This site on a DUF3088 domain-containing protein from Vibrionaceae asks a binder to pair with an exposed stretch of strand while satisfying the mixed chemistry around it: several acidic side chains, a lysine, and hydrophobic groups that include a tryptophan. The starting antibody Fv approached it mainly through its heavy-chain loops. All structures and outcomes here were computed, so any statement about binding is a prediction from a modeled interface, not a measurement.

Target sequence: MKPILFVLKMPFQDEGESWICSHCALIEGAIQVNQSWEDHIDIRRIDFPKPRREVVELIGEDKQWLPVLILEDNVTLTDPIEIINYLASTFGGAKVHP

Starting design: VH: QVQLVQSGAEVKKPGSSVKVSCKASGGIIMFYDISWVRQAPGQGLEWMGWIDAYDGKTNYAQKFQGRVIITADESSNTAYMELNSLKSEDTAVYYCAKIQSSVTIKKNFYSILFFDIWGQGTMVTVSS VL: DIVLTQTPLSLPVSLGDQASISCRSSQSLLDNYGNNGLHWYLQKPGQSPKLLIYKVSNRASGVPDRFSGSGSGTDFTLKISRVEAEDLGVYFCSQSDSEGRFTFGAGTKLELK

The predicted pose of the binder on its target:
Amino acid sequence: MKPILFVLKMPFQDEGESWICSHCALIEGAIQVNQSWEDHIDIRRIDFPKPRREVVELIGEDKQWLPVLILEDNVTLTDPIEIINYLASTFGGAKVHP
Amino acid sequence: QVQLVQSGAEVKKPGSSVKVSCKASGGIIMFYDISWVRQAPGQGLEWMGWIDAYDGKTNYAQKFQGRVIITADESSNTAYMELNSLKSEDTAVYYCAKIQSSVTIKKNFYSILFFDIWGQGTMVTVSS
Amino acid sequence: DIVLTQTPLSLPVSLGDQASISCRSSQSLLDNYGNNGLHWYLQKPGQSPKLLIYKVSNRASGVPDRFSGSGSGTDFTLKISRVEAEDLGVYFCSQSDSEGRFTFGAGTKLELK
């Protein structure tokens, strides 16, 4: 079973402006530094508008903000620092510098 | 790596209030649900309530409803628990704890919850 | 409210013994998806509780495999295959329900004979 990582697809449009999500950008940067992670995780890039159907189907409507990492037994990590550090410790690679 | 660091011990008189802080270190509080659990001397654990730090939604144990206020502050990366109208039986160690969810398919985030990280505890003594 | 009853309340052991702790729930903890919201914590002397096992049988990170959990519905068991000195303390079972509420067992003190 591969962990599922949800991040916002970037850039996204909101109120006529183009945006990035800073926390999802941190995750995307970590993936870029640790390219082997892509072989171990199912990365899904989600459109900004709600409902975010793929997210809702797995963890419900109450927590649609991203990023989210879903592990075995559906344990769900929502802190981007914890997500990166989990991936680094599990699959090898660089962690978030304190 | 994430730590929850609580404020120091407090001595309070009956009828007063106490506010205990719980600061996240190595993590971002707005992404957590933070629970408060207390333990009277020589006794077991008693759940008080929790907060979703992102939107401020709270869930309080019935015993504490109306006396407990749980809040979170993104800018200070800190959660707080305030207990009002203190009595001698409120003498206890108060813990904050980070909730971890294990969600079943087609279900809400809060279906299975447990506490993966605990603060060090804050002794609150209520004495006349 | 769901009541969790732990037995025994005190469990004297020698190092190297097997240990078994029971947690019984006043209501079934089995949800519609086959999961039980039953968890175990260890509180070592002078420390805060720490997660030991979640969802009946899943060991938390860093928990040695001498710890195992089992059960379903109303009856749950924590086993230690070979007690070590660092295992001494108070073990609590805890339940989480579908509305995000928690209760704890009264605790089982694992202590040297």

H: and L: mark the antibody's heavy and light chains, and residues without a prefix belong to the target. Numbering is sequential along each chain, not an antibody scheme. Each step edited the reference, the best design up to that point, and was compared with it.

## Step 1: H:Val103

The first edit was H:Val103 to Asn, in CDR-H3. The valine rested against Ile59 and hydrogen bonded to Asn74 through its backbone.

The calculation disfavored the edit and gave no reliable pose. Asparagine is polar and less suited to extended strands than valine, which may have weakened both the packing and the pairing.

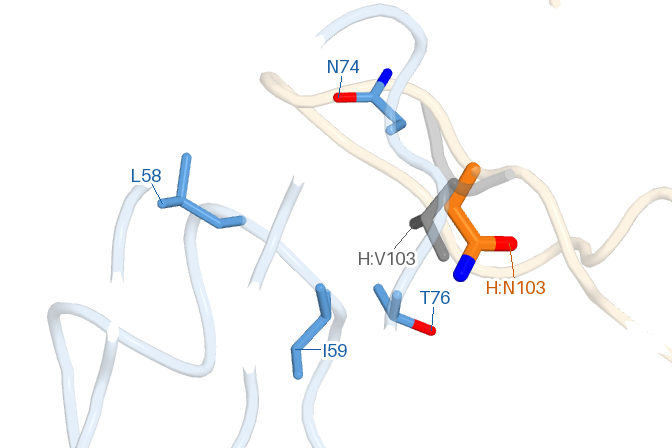
H:Val103 to Asn near Leu58, Ile59, Asn74 and Thr76, with the old side chain gray, the new one orange and target residues blue. Each close-up shows one of several predicted models, with close polar atoms joined by dashes; the discussion ignores those that don't recur across predictions.

## Step 2: H:Phe31, H:Tyr110 and L:Lys55

Three edits came together: H:Phe31 to Asp, H:Tyr110 to His and L:Lys55 to Arg. The CDR-H1 phenylalanine touched His23, Trp65, Thr78, Asp79 and Pro80, with a backbone hydrogen bond to Thr78. The tyrosine lay against Asp62 and Lys63, and the lysine bonded to the Asp73 backbone.

The set was disfavored, and its placement was uncertain. A new carboxylate beside Asp79 could have been repelled, but no single edit could be blamed.

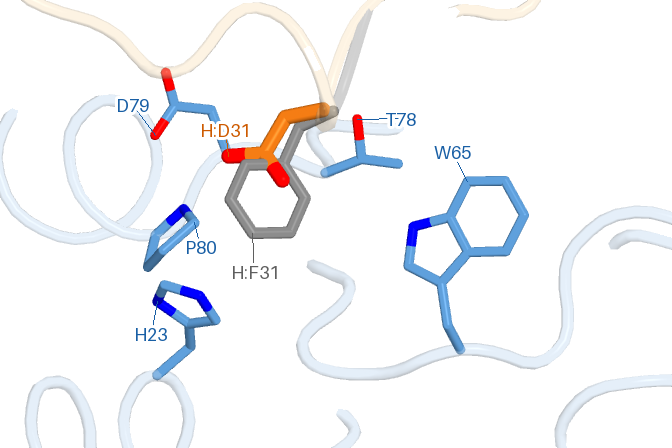
H:Phe31 to Asp, overlaid on the earlier pose, with His23, Trp65, Thr78, Asp79 and Pro80.

## Step 3: L:Asn58

In CDR-L2, the edit L:Asn58 to His replaced a residue that only grazed Asp73.

The calculation showed no real preference, so the reference stayed. Histidine packed against Asp73 and hydrogen bonded to it, while H:Val2 lost contact with Glu82. An exposed hydrogen bond may do little more than replace one to water.

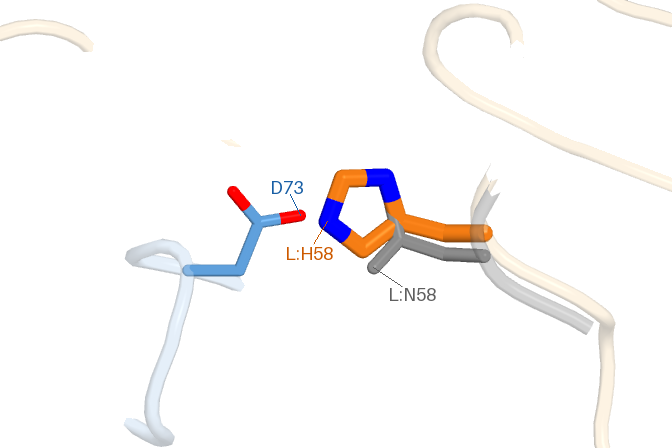
L:Asn58 to His beside Asp73.

## Step 4: H:Tyr54, H:Ser102 and H:Phe109

This step combined H:Tyr54 to His, H:Ser102 to Val and H:Phe109 to Pro. The CDR-H2 tyrosine leaned on Trp65. In CDR-H3, the serine touched Val75 and bonded to the Asp73 backbone, while the phenylalanine touched Lys63 and paired with Ile59 backbone to backbone.

The combination was favored and became the reference. Histidine kept the Trp65 contact and added a hydrogen bond, valine packed on Asn74 and Val75, and proline settled against Leu58 and Ile59. The old hydrogen bonds from H:102 and H:109 disappeared, as did that of L:Lys55. Valine suits strands and proline stiffens loops, so CDR-H3 may have held its shape better, though the credit could not be divided.

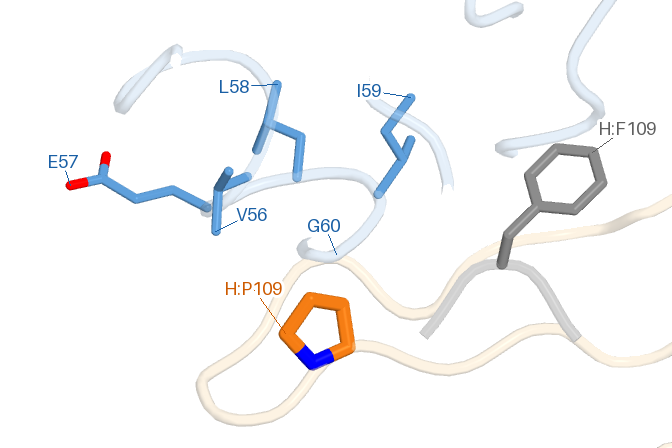
H:Phe109 to Pro beside Val56, Glu57, Leu58, Ile59 and Gly60, with the old binder overlaid on the new pose.

## Step 5: H:Phe31

H:Phe31 to Met exchanged the ring that spanned His23, Trp65 and Thr78 to Pro80 for a flexible chain.

In this background the edit was strongly disfavored. No dependable pose emerged, leaving no contacts to explain the result.

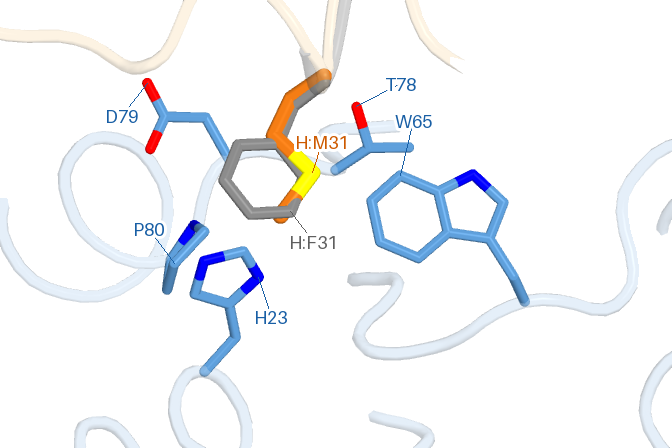
H:Phe31 to Met among His23, Trp65, Thr78, Asp79 and Pro80.

## Step 6: H:Ile105

H:Ile105 to Lys put a charge on a CDR-H3 position that had packed against Leu58 and Asn74.

The calculation favored it, and the lysine was carried forward. It touched Met1 instead, although that contact did not persist in later models. A positive charge may suit the acidic surroundings, but no salt bridge supported that reading.

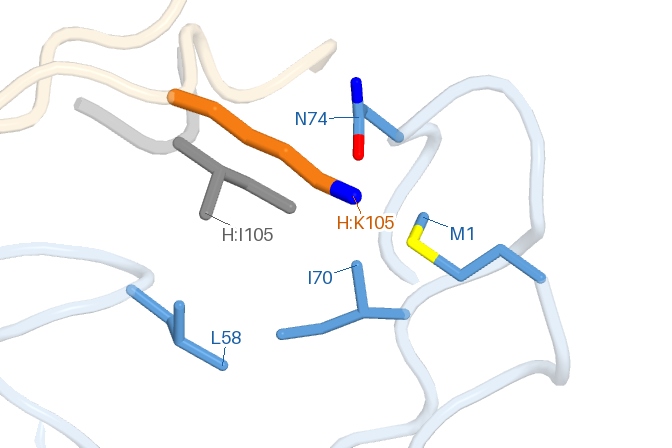
H:Ile105 to Lys with Met1, Leu58, Ile70 and Asn74.

## Step 7: H:Asp52

The next edit, H:Asp52 to Tyr, altered a CDR-H2 residue that formed a salt bridge with Lys63.

This variant was disfavored. Tyrosine still lay against Lys63, but a neutral ring probably could not make up for the lost charge pairing.

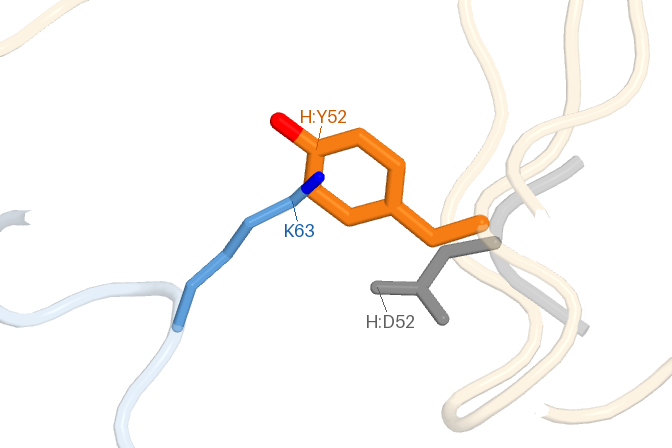
H:Asp52 to Tyr beside Lys63.

## Step 8: H:Phe31, H:His54 and H:Lys98

H:Phe31 to Tyr, H:His54 to Trp and H:Lys98 to Tyr were made together. The phenylalanine held its broad patch around Thr78, the histidine touched Trp65, and the lysine formed a salt bridge with Glu82.

The calculation disfavored the trio by a wide margin and could not place it confidently. Crowding near Trp65 and the loss of Glu82's charged partner were both plausible causes, neither tested alone.

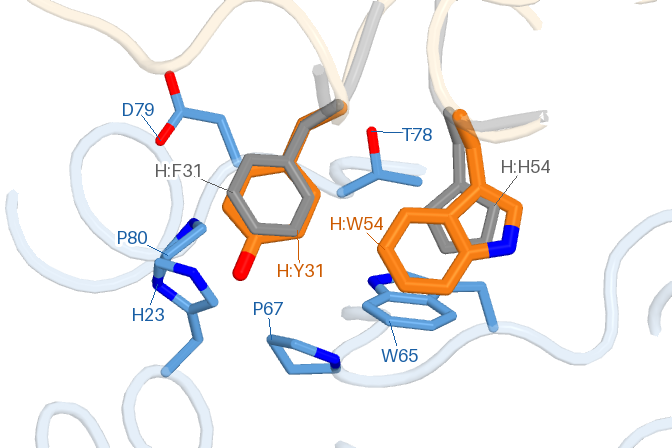
H:Phe31 to Tyr and H:His54 to Trp, overlaid on the earlier pose, with His23, Trp65, Pro67, Thr78, Asp79 and Pro80.

## Step 9: H:Phe31

H:Phe31 to Met was tried on the reference that now carried H:Lys105. The ring still touched His23, Trp65, Thr78, Asp79 and Pro80.

This time the edit was favored, and it was kept. Methionine retained His23, Thr78, Asp79 and the backbone hydrogen bond, but gave up Trp65 and Pro80. H:Ile28 gained contact with His23, H:Val103 packed on Asn74, and H:Asp116 was no longer close to the like-charged Glu82. The binder may have seated more comfortably, yet the contacts did not explain the reversal from step 5, whose background differed only at H:105.

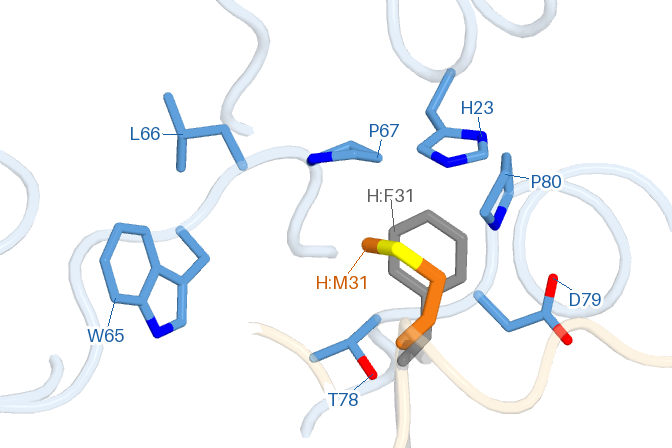
H:Phe31 to Met with His23, Trp65, Leu66, Pro67, Thr78, Asp79 and Pro80.

## Step 10: H:Met31

H:Met31 to Ser shortened the side chain lying against His23, Thr78 and Asp79.

Serine was favored by the calculation and entered the reference. It kept the backbone bond to Thr78 and the contact with Asp79, while H:Val103 lost contact with Thr76. In this background the position apparently needed little bulk, and a small polar group may have suited the neighboring aspartate.

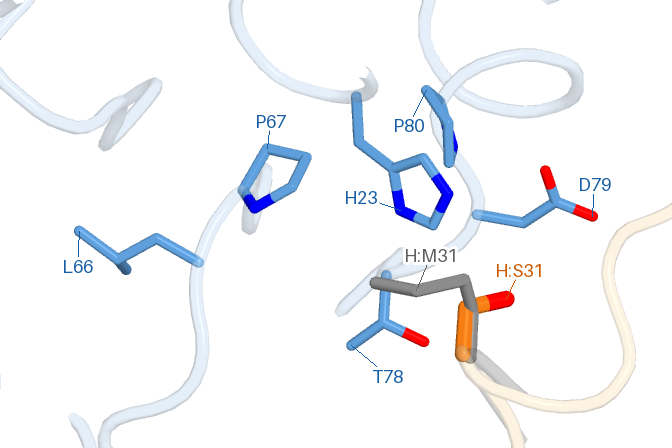
H:Met31 to Ser with His23, Leu66, Pro67, Thr78, Asp79 and Pro80.

## Step 11: H:Asn108

H:Asn108 to Pro changed a CDR-H3 residue with no lasting target contact.

The outcome was neutral, and the edit was not kept. Proline also stayed clear of the target. H:Val103 regained Thr76 while L:Tyr54 lost a hydrogen bond to Asp73, shifts that may have offset each other.

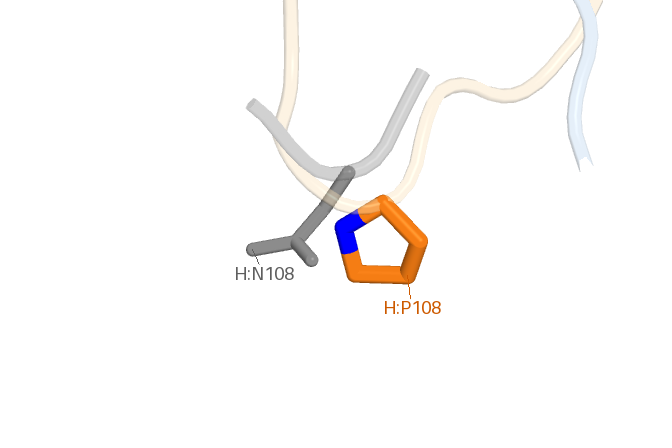
H:Asn108 to Pro, with no target residue close enough to draw.

## Step 12: L:Asn32

L:Asn32 to Asp added a charge at a CDR-L1 position lying off the interface.

Neither version was favored over the other, and asparagine remained. The aspartate found no partner, presumably being too distant to matter.

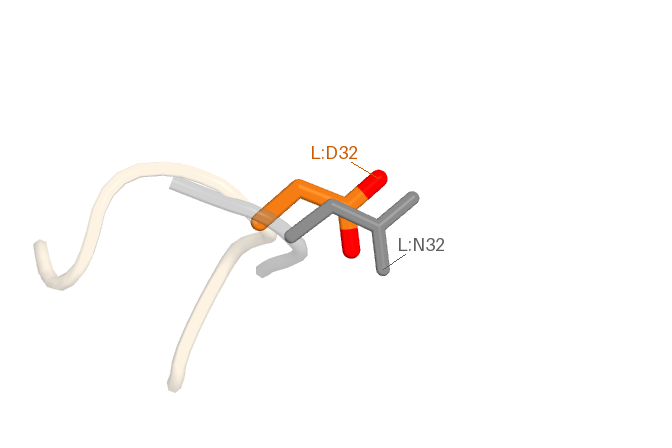
L:Asn32 to Asp, with no target residue nearby to show.

## Step 13: H:Asp33

In CDR-H1, H:Asp33 to Tyr replaced the other carboxylate paired with Lys63.

The calculation disfavored it. As at H:52, the ring packed on the lysine without a salt bridge, suggesting that one acidic partner served Lys63 less well than two.

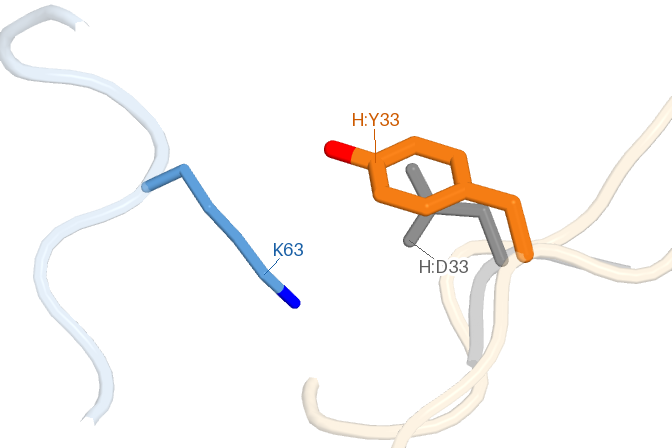
H:Asp33 to Tyr beside Lys63.

## Step 14: H:Ser31, L:Asp31 and L:Asn35

H:Ser31 to Met was joined by L:Asp31 to Asn and L:Asn35 to Asp. The serine bonded to Thr78 through its backbone and touched Asp79, while neither light-chain residue had a steady contact.

Together they were disfavored. Methionine recovered its earlier contacts, H:Val103 touched Thr76 and H:Lys107 reached Gly60, so broader contact brought no predicted benefit. The result agreed with step 10, although the light-chain edits, still off the interface, may have contributed.

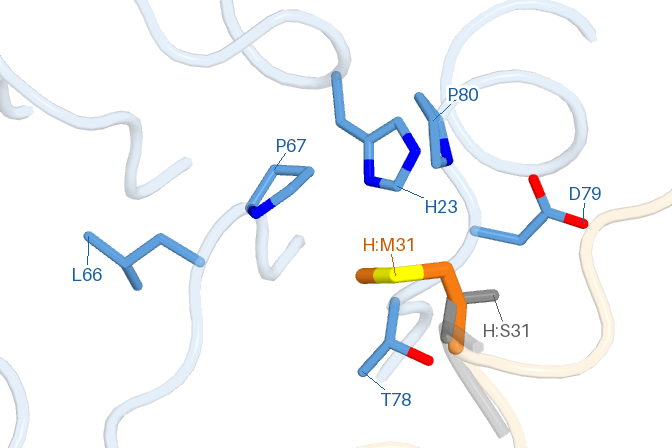
H:Ser31 to Met with His23, Leu66, Pro67, Thr78, Asp79 and Pro80.

## Step 15: H:His54, H:Lys105 and H:Ser111

H:His54 to Tyr and H:Lys105 to Ile restored two starting residues, alongside H:Ser111 to Pro. Only the histidine had a steady contact, with Trp65.

This combination was heavily disfavored. Tyrosine still packed on Trp65, the other two stayed off the target, and H:Ser31 and H:Val103 each gained a contact, none of which explained the drop. Losing the lysine favored in step 6, or straining CDR-H3 with proline, might have mattered.

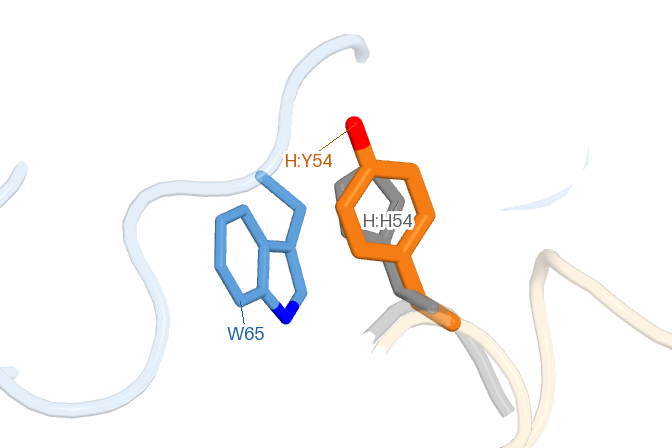
H:His54 to Tyr beside Trp65.

## Step 16: H:Ser101

H:Ser101 to Asn altered a CDR-H3 residue that bonded to Thr76 through both backbone and side chain.

Asparagine was disfavored. The backbone pairing survived and H:Val103 touched Thr76, but the side-chain hydrogen bond was gone. Serine's short hydroxyl probably fitted a spacing that the longer amide could not.

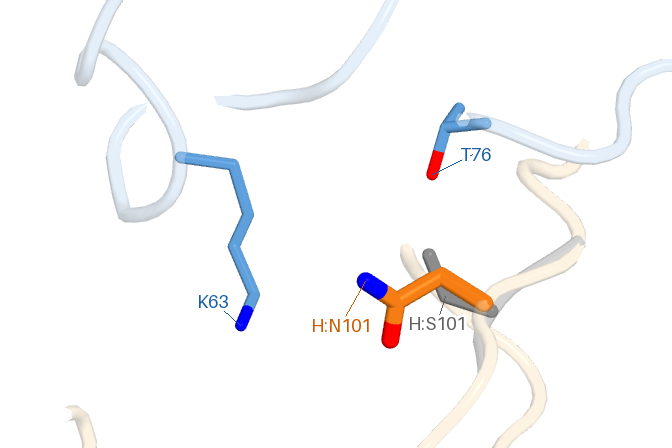
H:Ser101 to Asn with Lys63 and Thr76.

## The resulting design

The best design came from step 10 and carried H:Ser31, H:His54, H:Val102, H:Lys105 and H:Pro109. The calculation favored it strongly over the start, with moderate confidence in the modeled interface.

Final sequence: VH: QVQLVQSGAEVKKPGSSVKVSCKASGGIIMSYDISWVRQAPGQGLEWMGWIDAHDGKTNYAQKFQGRVIITADESSNTAYMELNSLKSEDTAVYYCAKIQSVVTKKKNPYSILFFDIWGQGTMVTVSS VL: DIVLTQTPLSLPVSLGDQASISCRSSQSLLDNYGNNGLHWYLQKPGQSPKLLIYKVSNRASGVPDRFSGSGSGTDFTLKISRVEAEDLGVYFCSQSDSEGRFTFGAGTKLELK

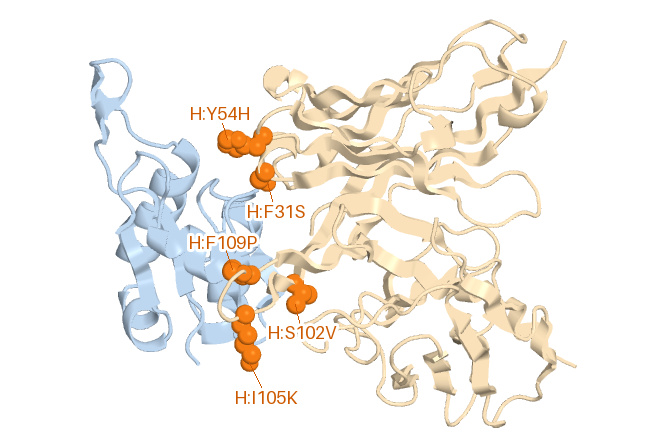
The whole final complex, with the target pale blue, the binder pale orange and side chains changed from the start as orange spheres.

## What the predictions favor

The predictions favor CDR-H3 backbone pairing with Asn74 and Thr76, with a small hydroxyl at H:101 and valine at H:103. They also favor acids at both H:33 and H:52 for Lys63. Around Thr78 and Asp79, the modeled interface relied on backbone bonds from H:Ile28 and H:Ser31 and a hydrogen bond from H:Tyr32. Small, polar serine served best at H:31, though that position was sensitive to background.

Lysine at H:105 was favored despite lacking a steady partner. H:His54 on Trp65, H:Val102 on Asn74 and H:Pro109 on Ile59 were supported only as a group. H:Lys98 paired with Glu82 and L:Tyr54 met Asp73 and Val75, but neither was tested alone.

The predictions argue against trading the Lys63 salt bridges for aromatic packing, placing asparagine at H:101 or H:103, or adding contacts for their own sake.